# Reviewing antibody substitutions against an Arabidopsis Gnk2-homologous domain

A largely helical surface that mixes charged groups, amides and hydrophobic side chains poses a problem of balance: a binder must cover the nonpolar patches while compensating the polar groups it takes out of water. The target here is the Gnk2-homologous domain of probable cysteine-rich repeat secretory protein 6 from Arabidopsis thaliana, and the binder is an antibody Fv.

Target sequence: DSPATFSYSQNDSLSYPQFYNQTLPGKLDELILKAPSSFSSPVPYFVEDKEHVTQVEGSYDLEAMAQCSPDLDPSSCTVCLGLVVEKFSECCSQSRWARIHFPKCLLRYDISAL

Starting Fv: VH: QVQLQESGPGLVKPSETLSLTCTVSGFSVGHYGLHWVRQAPGKGLEWLGVIRIGRITVYNTPFTSRLTISVDTSKNQFSLKLSSVTAADTAVYYCARLNLLPLDHWGQGTLVTVSS VL: EIVLTQSPDFQSVTPKEKVTITCRASQSGGTLVHWYQQKPDQSPKLLIKHTYTLYSGIPSRFSGSGSGTDFTLTINSLEAEDAATYYCQQIEGFRFTFGQGTKLEIK

Structure prediction before any mutation:
Amino acid sequence: DSPATFSYSQNDSLSYPQFYNQTLPGKLDELILKAPSSFSSPVPYFVEDKEHVTQVEGSYDLEAMAQCSPDLDPSSCTVCLGLVVEKFSECCSQSRWARIHFPKCLLRYDISAL
Amino acid sequence: QVQLQESGPGLVKPSETLSLTCTVSGFSVGHYGLHWVRQAPGKGLEWLGVIRIGRITVYNTPFTSRLTISVDTSKNQFSLKLSSVTAADTAVYYCARLNLLPLDHWGQGTLVTVSS
Amino acid sequence: EIVLTQSPDFQSVTPKEKVTITCRASQSGGTLVHWYQQKPDQSPKLLIKHTYTLYSGIPSRFSGSGSGTDFTLTINSLEAEDAATYYCQQIEGFRFTFGQGTKLEIK
């Protein structure tokens, strides 16, 4: 098994407390709960969402995705994504983008603010 | 500080509609999964449903025909309506917030009694 | 749908004892388990998230373990304020399930 890898933007966080404290966690919850249910889709365990968000802090485009390895059963996918979200909380909750890749599942997001 | 507070009538007549409101501060109702959970006297916790406005609404199976959860973003509130109530719907009703999978903050609960 | 069964339903315990509460899922497919503590006349409070991780402010005498369908909450050296009802909780899809609860009373 390859070790888990993660990368995230540093030193360029936005002053967007509503995004980091509210919008992003809510989106990640939605994707993480959806992904295990998509095991019979053409791309098993893959979910993504692209959303234009307008808030008091400004407007931005949020892209996010979650995926599990197709060889997992739904329970194992659910467990893996739970571990990924714990890592997100440790490293990356204030980043413009993050890529968190565990051996059997991953979570990614990006925002573009202009 | 994150806070949730339930409000509504404490007494509801059988066959009528139970209506509760959860007022939230410290976060916006539009960004989280928002839950209703109830607890009959002396009993355990029973999940009723979740809403994330504009994205998902799911009700626990026994309640699909009777339950409506809605959000008022301008007031930072979300609400529960349960129609056709009976004595079995007597319970303490809690609202709660989903955050990275657990329900991390709960209201203090409000008792609703269904009685003539 | 998943049913979570806790054991025991009730236990009377002496301070400083080690207490173990189990939670068993009727089938696989759910999330890691979260544990909640509910003291008399209070709302539930998050105690352990993702089976293993103490929530902020929770004393280190609490710990969680488990995998698959079997999960455990352990209280090392029980204290009087730990008298409460404890619930495990899991999610499958968007459906939330609680165990029936385990009530601890202190002698």

However plausible they seem, all structures and binding effects here are computed, not measured. Numbering runs sequentially along each chain. Binder residues are marked VH or VL, and each variant is compared with its parent sequence, the best design so far.

## VH H31N

An amide replaces the imidazole of VH H31 in CDR-H1. The starting Fv cannot be placed reliably on the target, so the histidine has no assignable partner. Predicted affinity falls. The variant's placement is also uncertain, and the parent sequence stays.

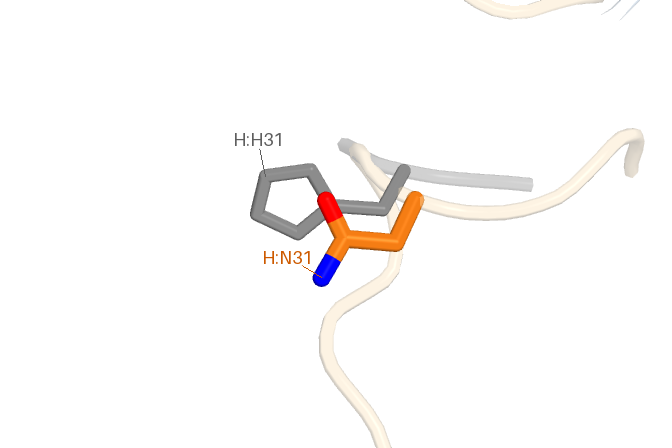
VH H31N, with the old side chain gray and the new one orange; target residues, blue in close-ups, are too distant to appear here. The close-ups each come from a single predicted structure, whose polar contacts are dashed; the discussion ignores those that don't recur across predictions.

## VL G93I

VL G93 in CDR-L3, whose partners are unknown, becomes a branched isoleucine. The substitution is predicted to be damaging. Isoleucine restricts a backbone more than glycine does, but no dependable complex shows whether that matters.

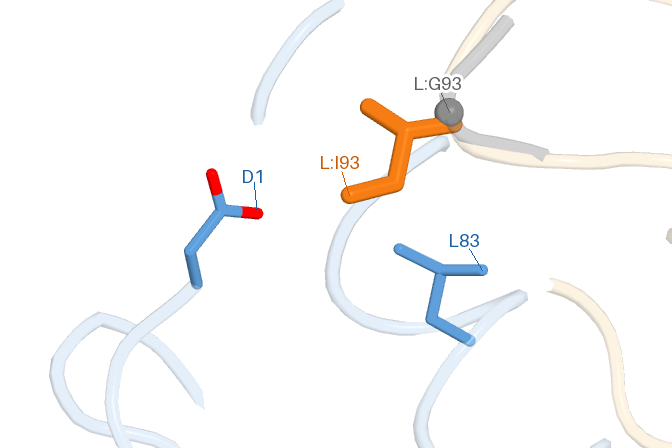
VL G93I, overlaid on the variant's pose, with target D1 and L83.

## VH L100D

Aspartate puts a negative charge into CDR-H3 at VH L100, which has no defined contacts. Predicted affinity drops. Burying a carboxylate could be costly, although the binding geometry remains unresolved.

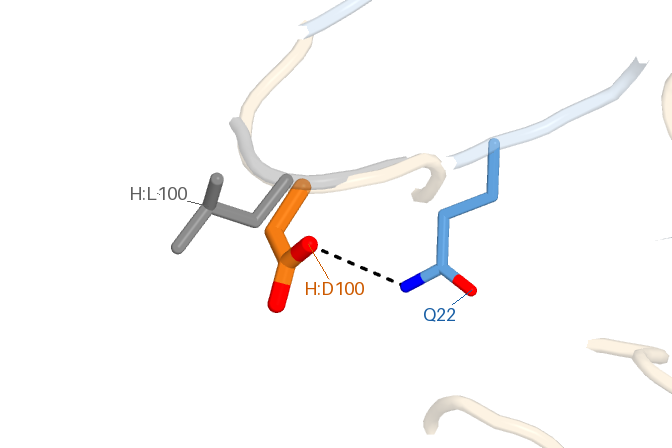
VH L100D in overlay, with target Q22.

## VH R52E

This substitution reverses the charge of VH R52 in CDR-H2, another residue without established partners. It is predicted to be damaging, and there are no trustworthy contacts to explain why.

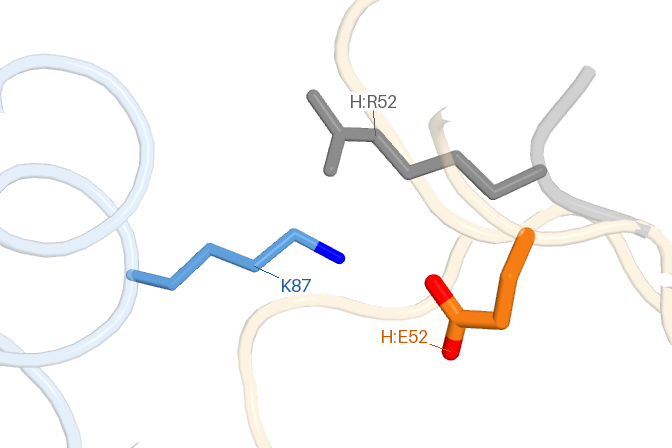
VH R52E in overlay, with target K87.

## VH H31N and VH R55G

The CDR-H1 asparagine returns, together with removal of a CDR-H2 arginine side chain. Neither original residue has known contacts. Predicted affinity falls, and the orientation stays uncertain. Since VH H31N is unfavorable alone, the glycine's effect is unclear.

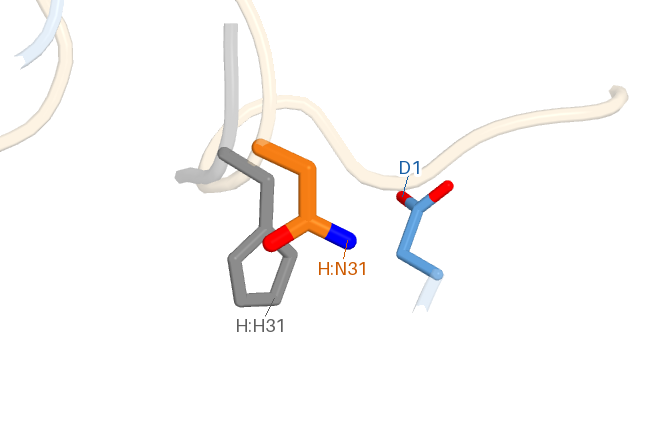
VH H31N in overlay, with target D1.

## VH F27R and VL H50Y

CDR-H1 trades an aromatic ring for a cation, while CDR-L2 trades imidazole for phenol, both at positions with undefined partners. The pair is predicted to be damaging. Neither a structural cause nor the share of each substitution can be identified.

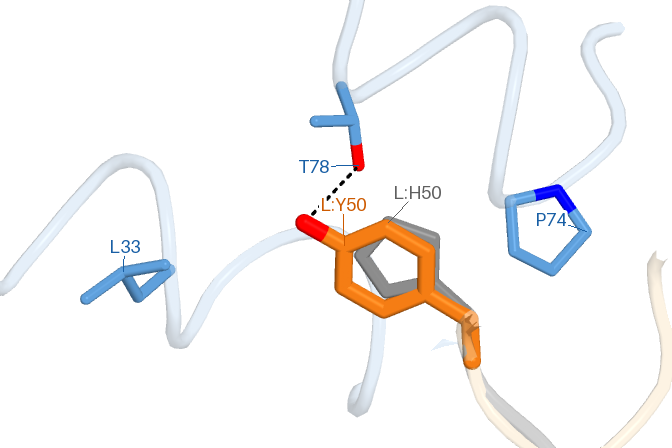
VL H50Y in overlay, with target L33, P74 and T78.

## VH L100V and VL L32E

Two leucines without assigned contacts change: the one in CDR-H3 shortens, and the one in CDR-L1 becomes acidic. Predicted affinity declines. Lost hydrophobic surface is a possible cause, but the complex is too uncertain to confirm it.

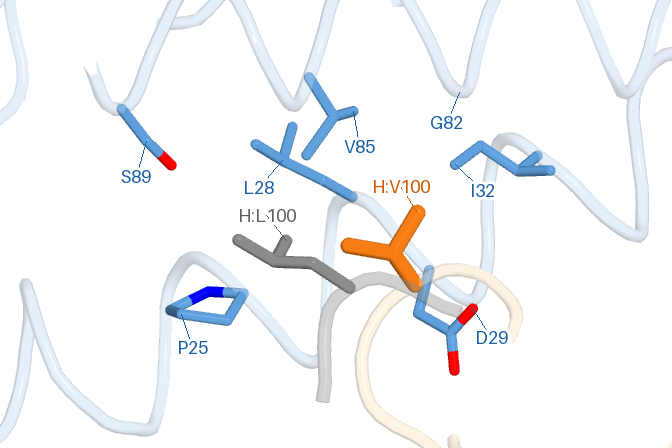
VH L100V with target residues including P25, L28, D29 and V85.

## VH L100N

VH L100, still without known neighbors on the target, becomes a neutral amide. This is predicted to be damaging, and no reliable placement emerges. Because asparagine and aspartate both fare poorly, losing leucine's nonpolar side chain seems a likelier cause than charge alone.

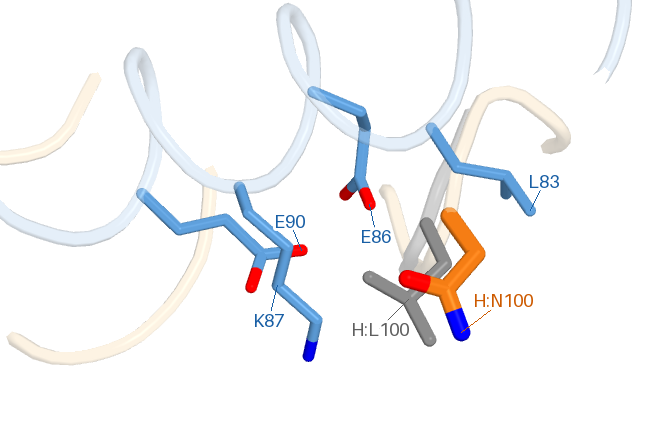
VH L100N in overlay, with target L83, E86, K87 and E90.

## VL G30I

Isoleucine adds bulk to CDR-L1 at VL G30, whose contacts are undetermined. Predicted affinity falls, for reasons the unsettled complex does not reveal.

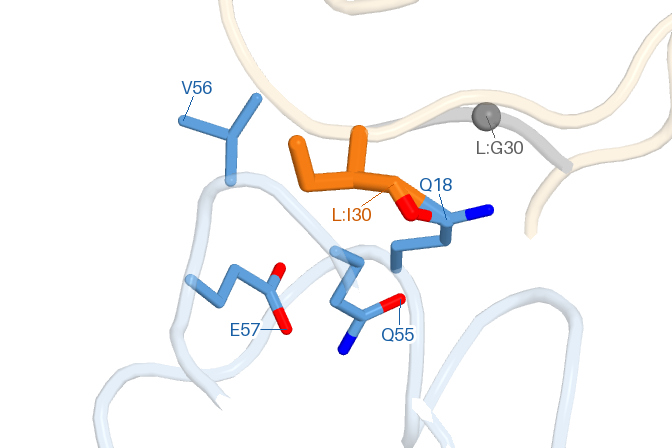
VL G30I in overlay, with target Q18, Q55, V56 and E57.

## VH L101K

A flexible, charged lysine replaces VH L101, a CDR-H3 leucine with no assigned partner. The substitution is predicted to be damaging. No credible contacts account for this, and the starting Fv remains the parent sequence.

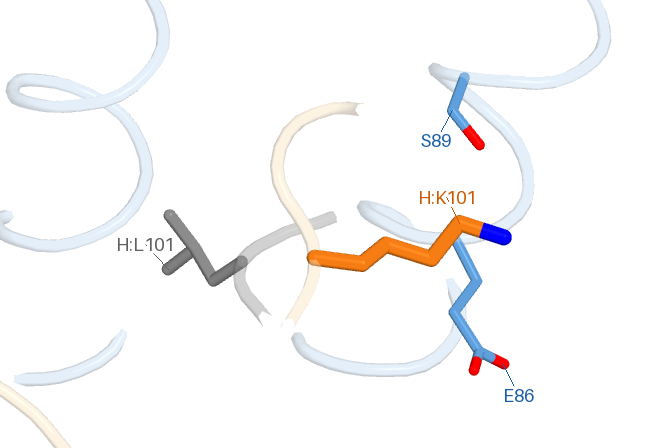
VH L101K in overlay, with target E86 and S89.

## VH G33L

Leucine adds a hydrophobic side chain to CDR-H1 at VH G33, which has no defined contacts. The modelled interface improves greatly, and this variant becomes the parent sequence.

The Fv now has a well-defined position, with VH L33 resting against target E30. Glutamate has a short hydrocarbon stem that a leucine can cover. The size of the gain suggests more than this contact alone: replacing glycine may also steady the loop or support its neighbors.

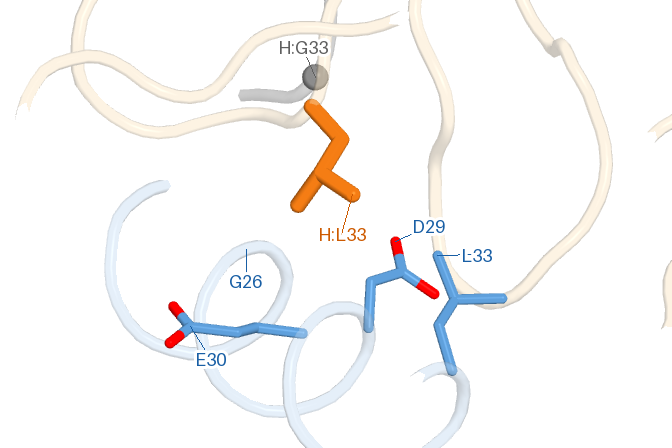
VH G33L with target G26, D29, E30 and L33.

## VH S28T

Threonine adds a methyl group to VH S28 in CDR-H1, whose backbone hydrogen-bonds to target Q22. The substitution is predicted to be tolerated, with no clear benefit, and is not carried forward.

VH T28 keeps the backbone bond and adds a hydrogen bond to target Q18, but VH I56 loses contact with target E30 and K34. The gain and losses may cancel.

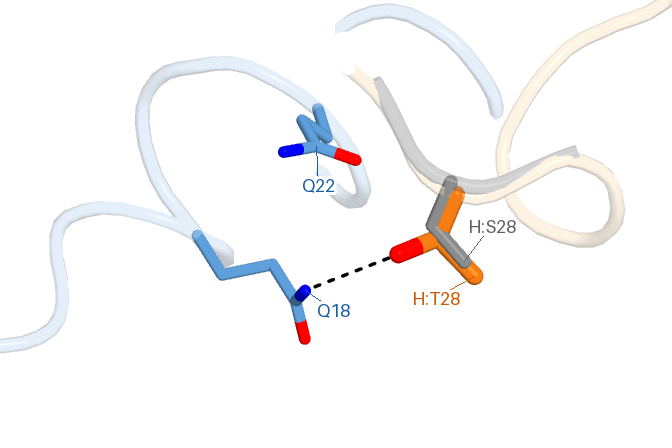
VH S28T with target Q18 and Q22.

## VH R52E and VL Q27Y

Glutamate replaces VH R52, which now forms salt bridges with target E30 and E51 despite lying near the positive target K27. Tyrosine replaces VL Q27 in CDR-L1, a hydrogen-bond partner of target S75. Predicted affinity falls sharply, and the parent sequence is retained.

VH E52 loses the salt bridges and lies against the like-charged target E30, while VL Y27 finds no lasting partner. VH H31 also loses its hydrogen bond to target T23, VH L101 leaves target I32, and VL L32 shifts from target V79 to L83. Charge repulsion is a plausible contributor, consistent with the earlier result for VH R52E alone, but the two substitutions are not separated in this parent.

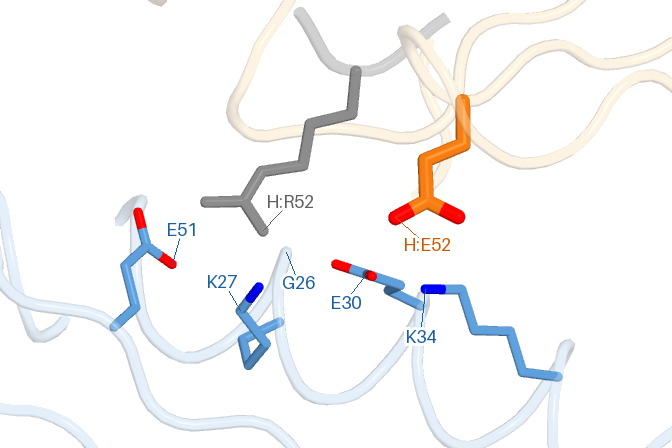
VH R52E with target G26, K27, E30, K34 and E51.

## VH Y32R and VH I53L

Arginine replaces VH Y32 in CDR-H1, which lies against target Q22 and hydrogen-bonds to the backbone of target N21. Leucine replaces VH I53 in CDR-H2, which has no persistent target contact. The pair is predicted to be advantageous, and both substitutions join the parent sequence.

VH R32 hydrogen-bonds to the backbones of target N21 and Q22 and to the Q22 side chain, while lying along target Q22 and P25. VH L53 remains unengaged. Elsewhere, VH F27 meets target Q22, VH R97 hydrogen-bonds to it, and VH H31 shifts its packing from target Q22 to Q55. Hydrogen bonds from the VH S28 backbone to target Q22 and from VL H50 to target E86 disappear. Arginine's reach and donor groups may suit this polar patch, though an indirect contribution from the leucine cannot be excluded.

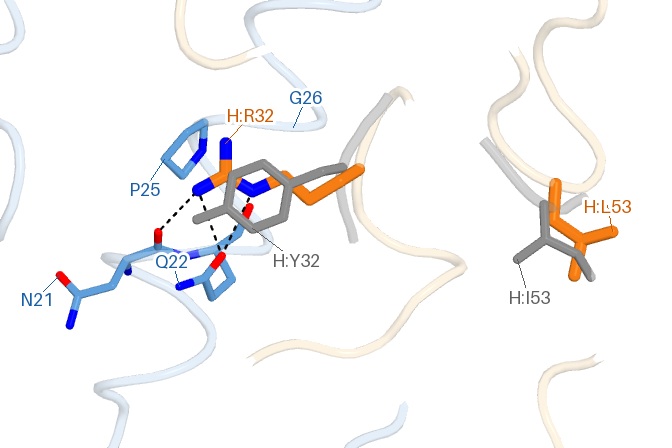
VH Y32R and VH I53L with target N21, Q22, P25 and G26.

## VL K49R

Arginine replaces the framework residue VL K49, which only grazes target E86. Predicted affinity is essentially unchanged, so lysine stays. VL R49 does form a salt bridge with target E86, but the cost of desolvating and ordering the pair may offset its attraction.

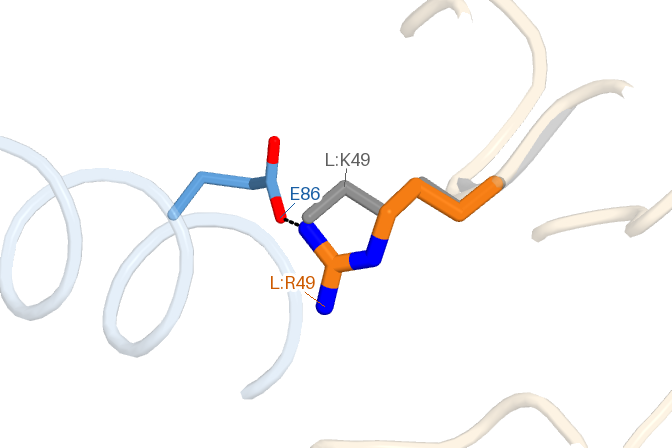
VL K49R with target E86.

## The resulting design and what the target favors

The best design carries VH Y32R, G33L and I53L. It is predicted to bind far better than the starting Fv, through a confidently modelled interface.

Final Fv: VH: QVQLQESGPGLVKPSETLSLTCTVSGFSVGHRLLHWVRQAPGKGLEWLGVIRLGRITVYNTPFTSRLTISVDTSKNQFSLKLSSVTAADTAVYYCARLNLLPLDHWGQGTLVTVSS VL: EIVLTQSPDFQSVTPKEKVTITCRASQSGGTLVHWYQQKPDQSPKLLIKHTYTLYSGIPSRFSGSGSGTDFTLTINSLEAEDAATYYCQQIEGFRFTFGQGTKLEIK

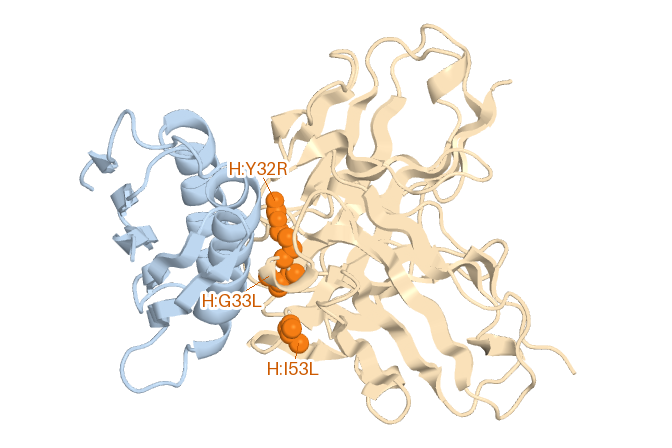
The final complex, with the target pale blue, the binder pale orange and the substituted side chains as orange spheres.

The predictions favor leucine over glycine at VH 33, against target D29 and E30; this is the only substitution with an isolated benefit. Next to it they favor a long hydrogen-bond donor, VH R32, tested only together with VH L53. It joins VH F27 and R97 around target Q22.

Positive charge appears to suit CDR-H2, where VH R52 and R55 pair with target E30 and E51, and VH R55 also reaches target D49. CDR-H3 favors leucines: VH L100 covers target P25, L28, V85 and F88, VH L101 meets target I32, and both backbones hydrogen-bond to target D29. VL L32 adds nonpolar contact with target V79, as VL F94 and F96 do with target L33, although these aromatics were never varied.

The predictions argue against an acid at VH 52, polar replacements at VH 100 or 101, and isoleucine in place of VL G30 or G93. An extra hydrogen bond or salt bridge, as at VH 28 or VL 49, does not necessarily raise predicted affinity.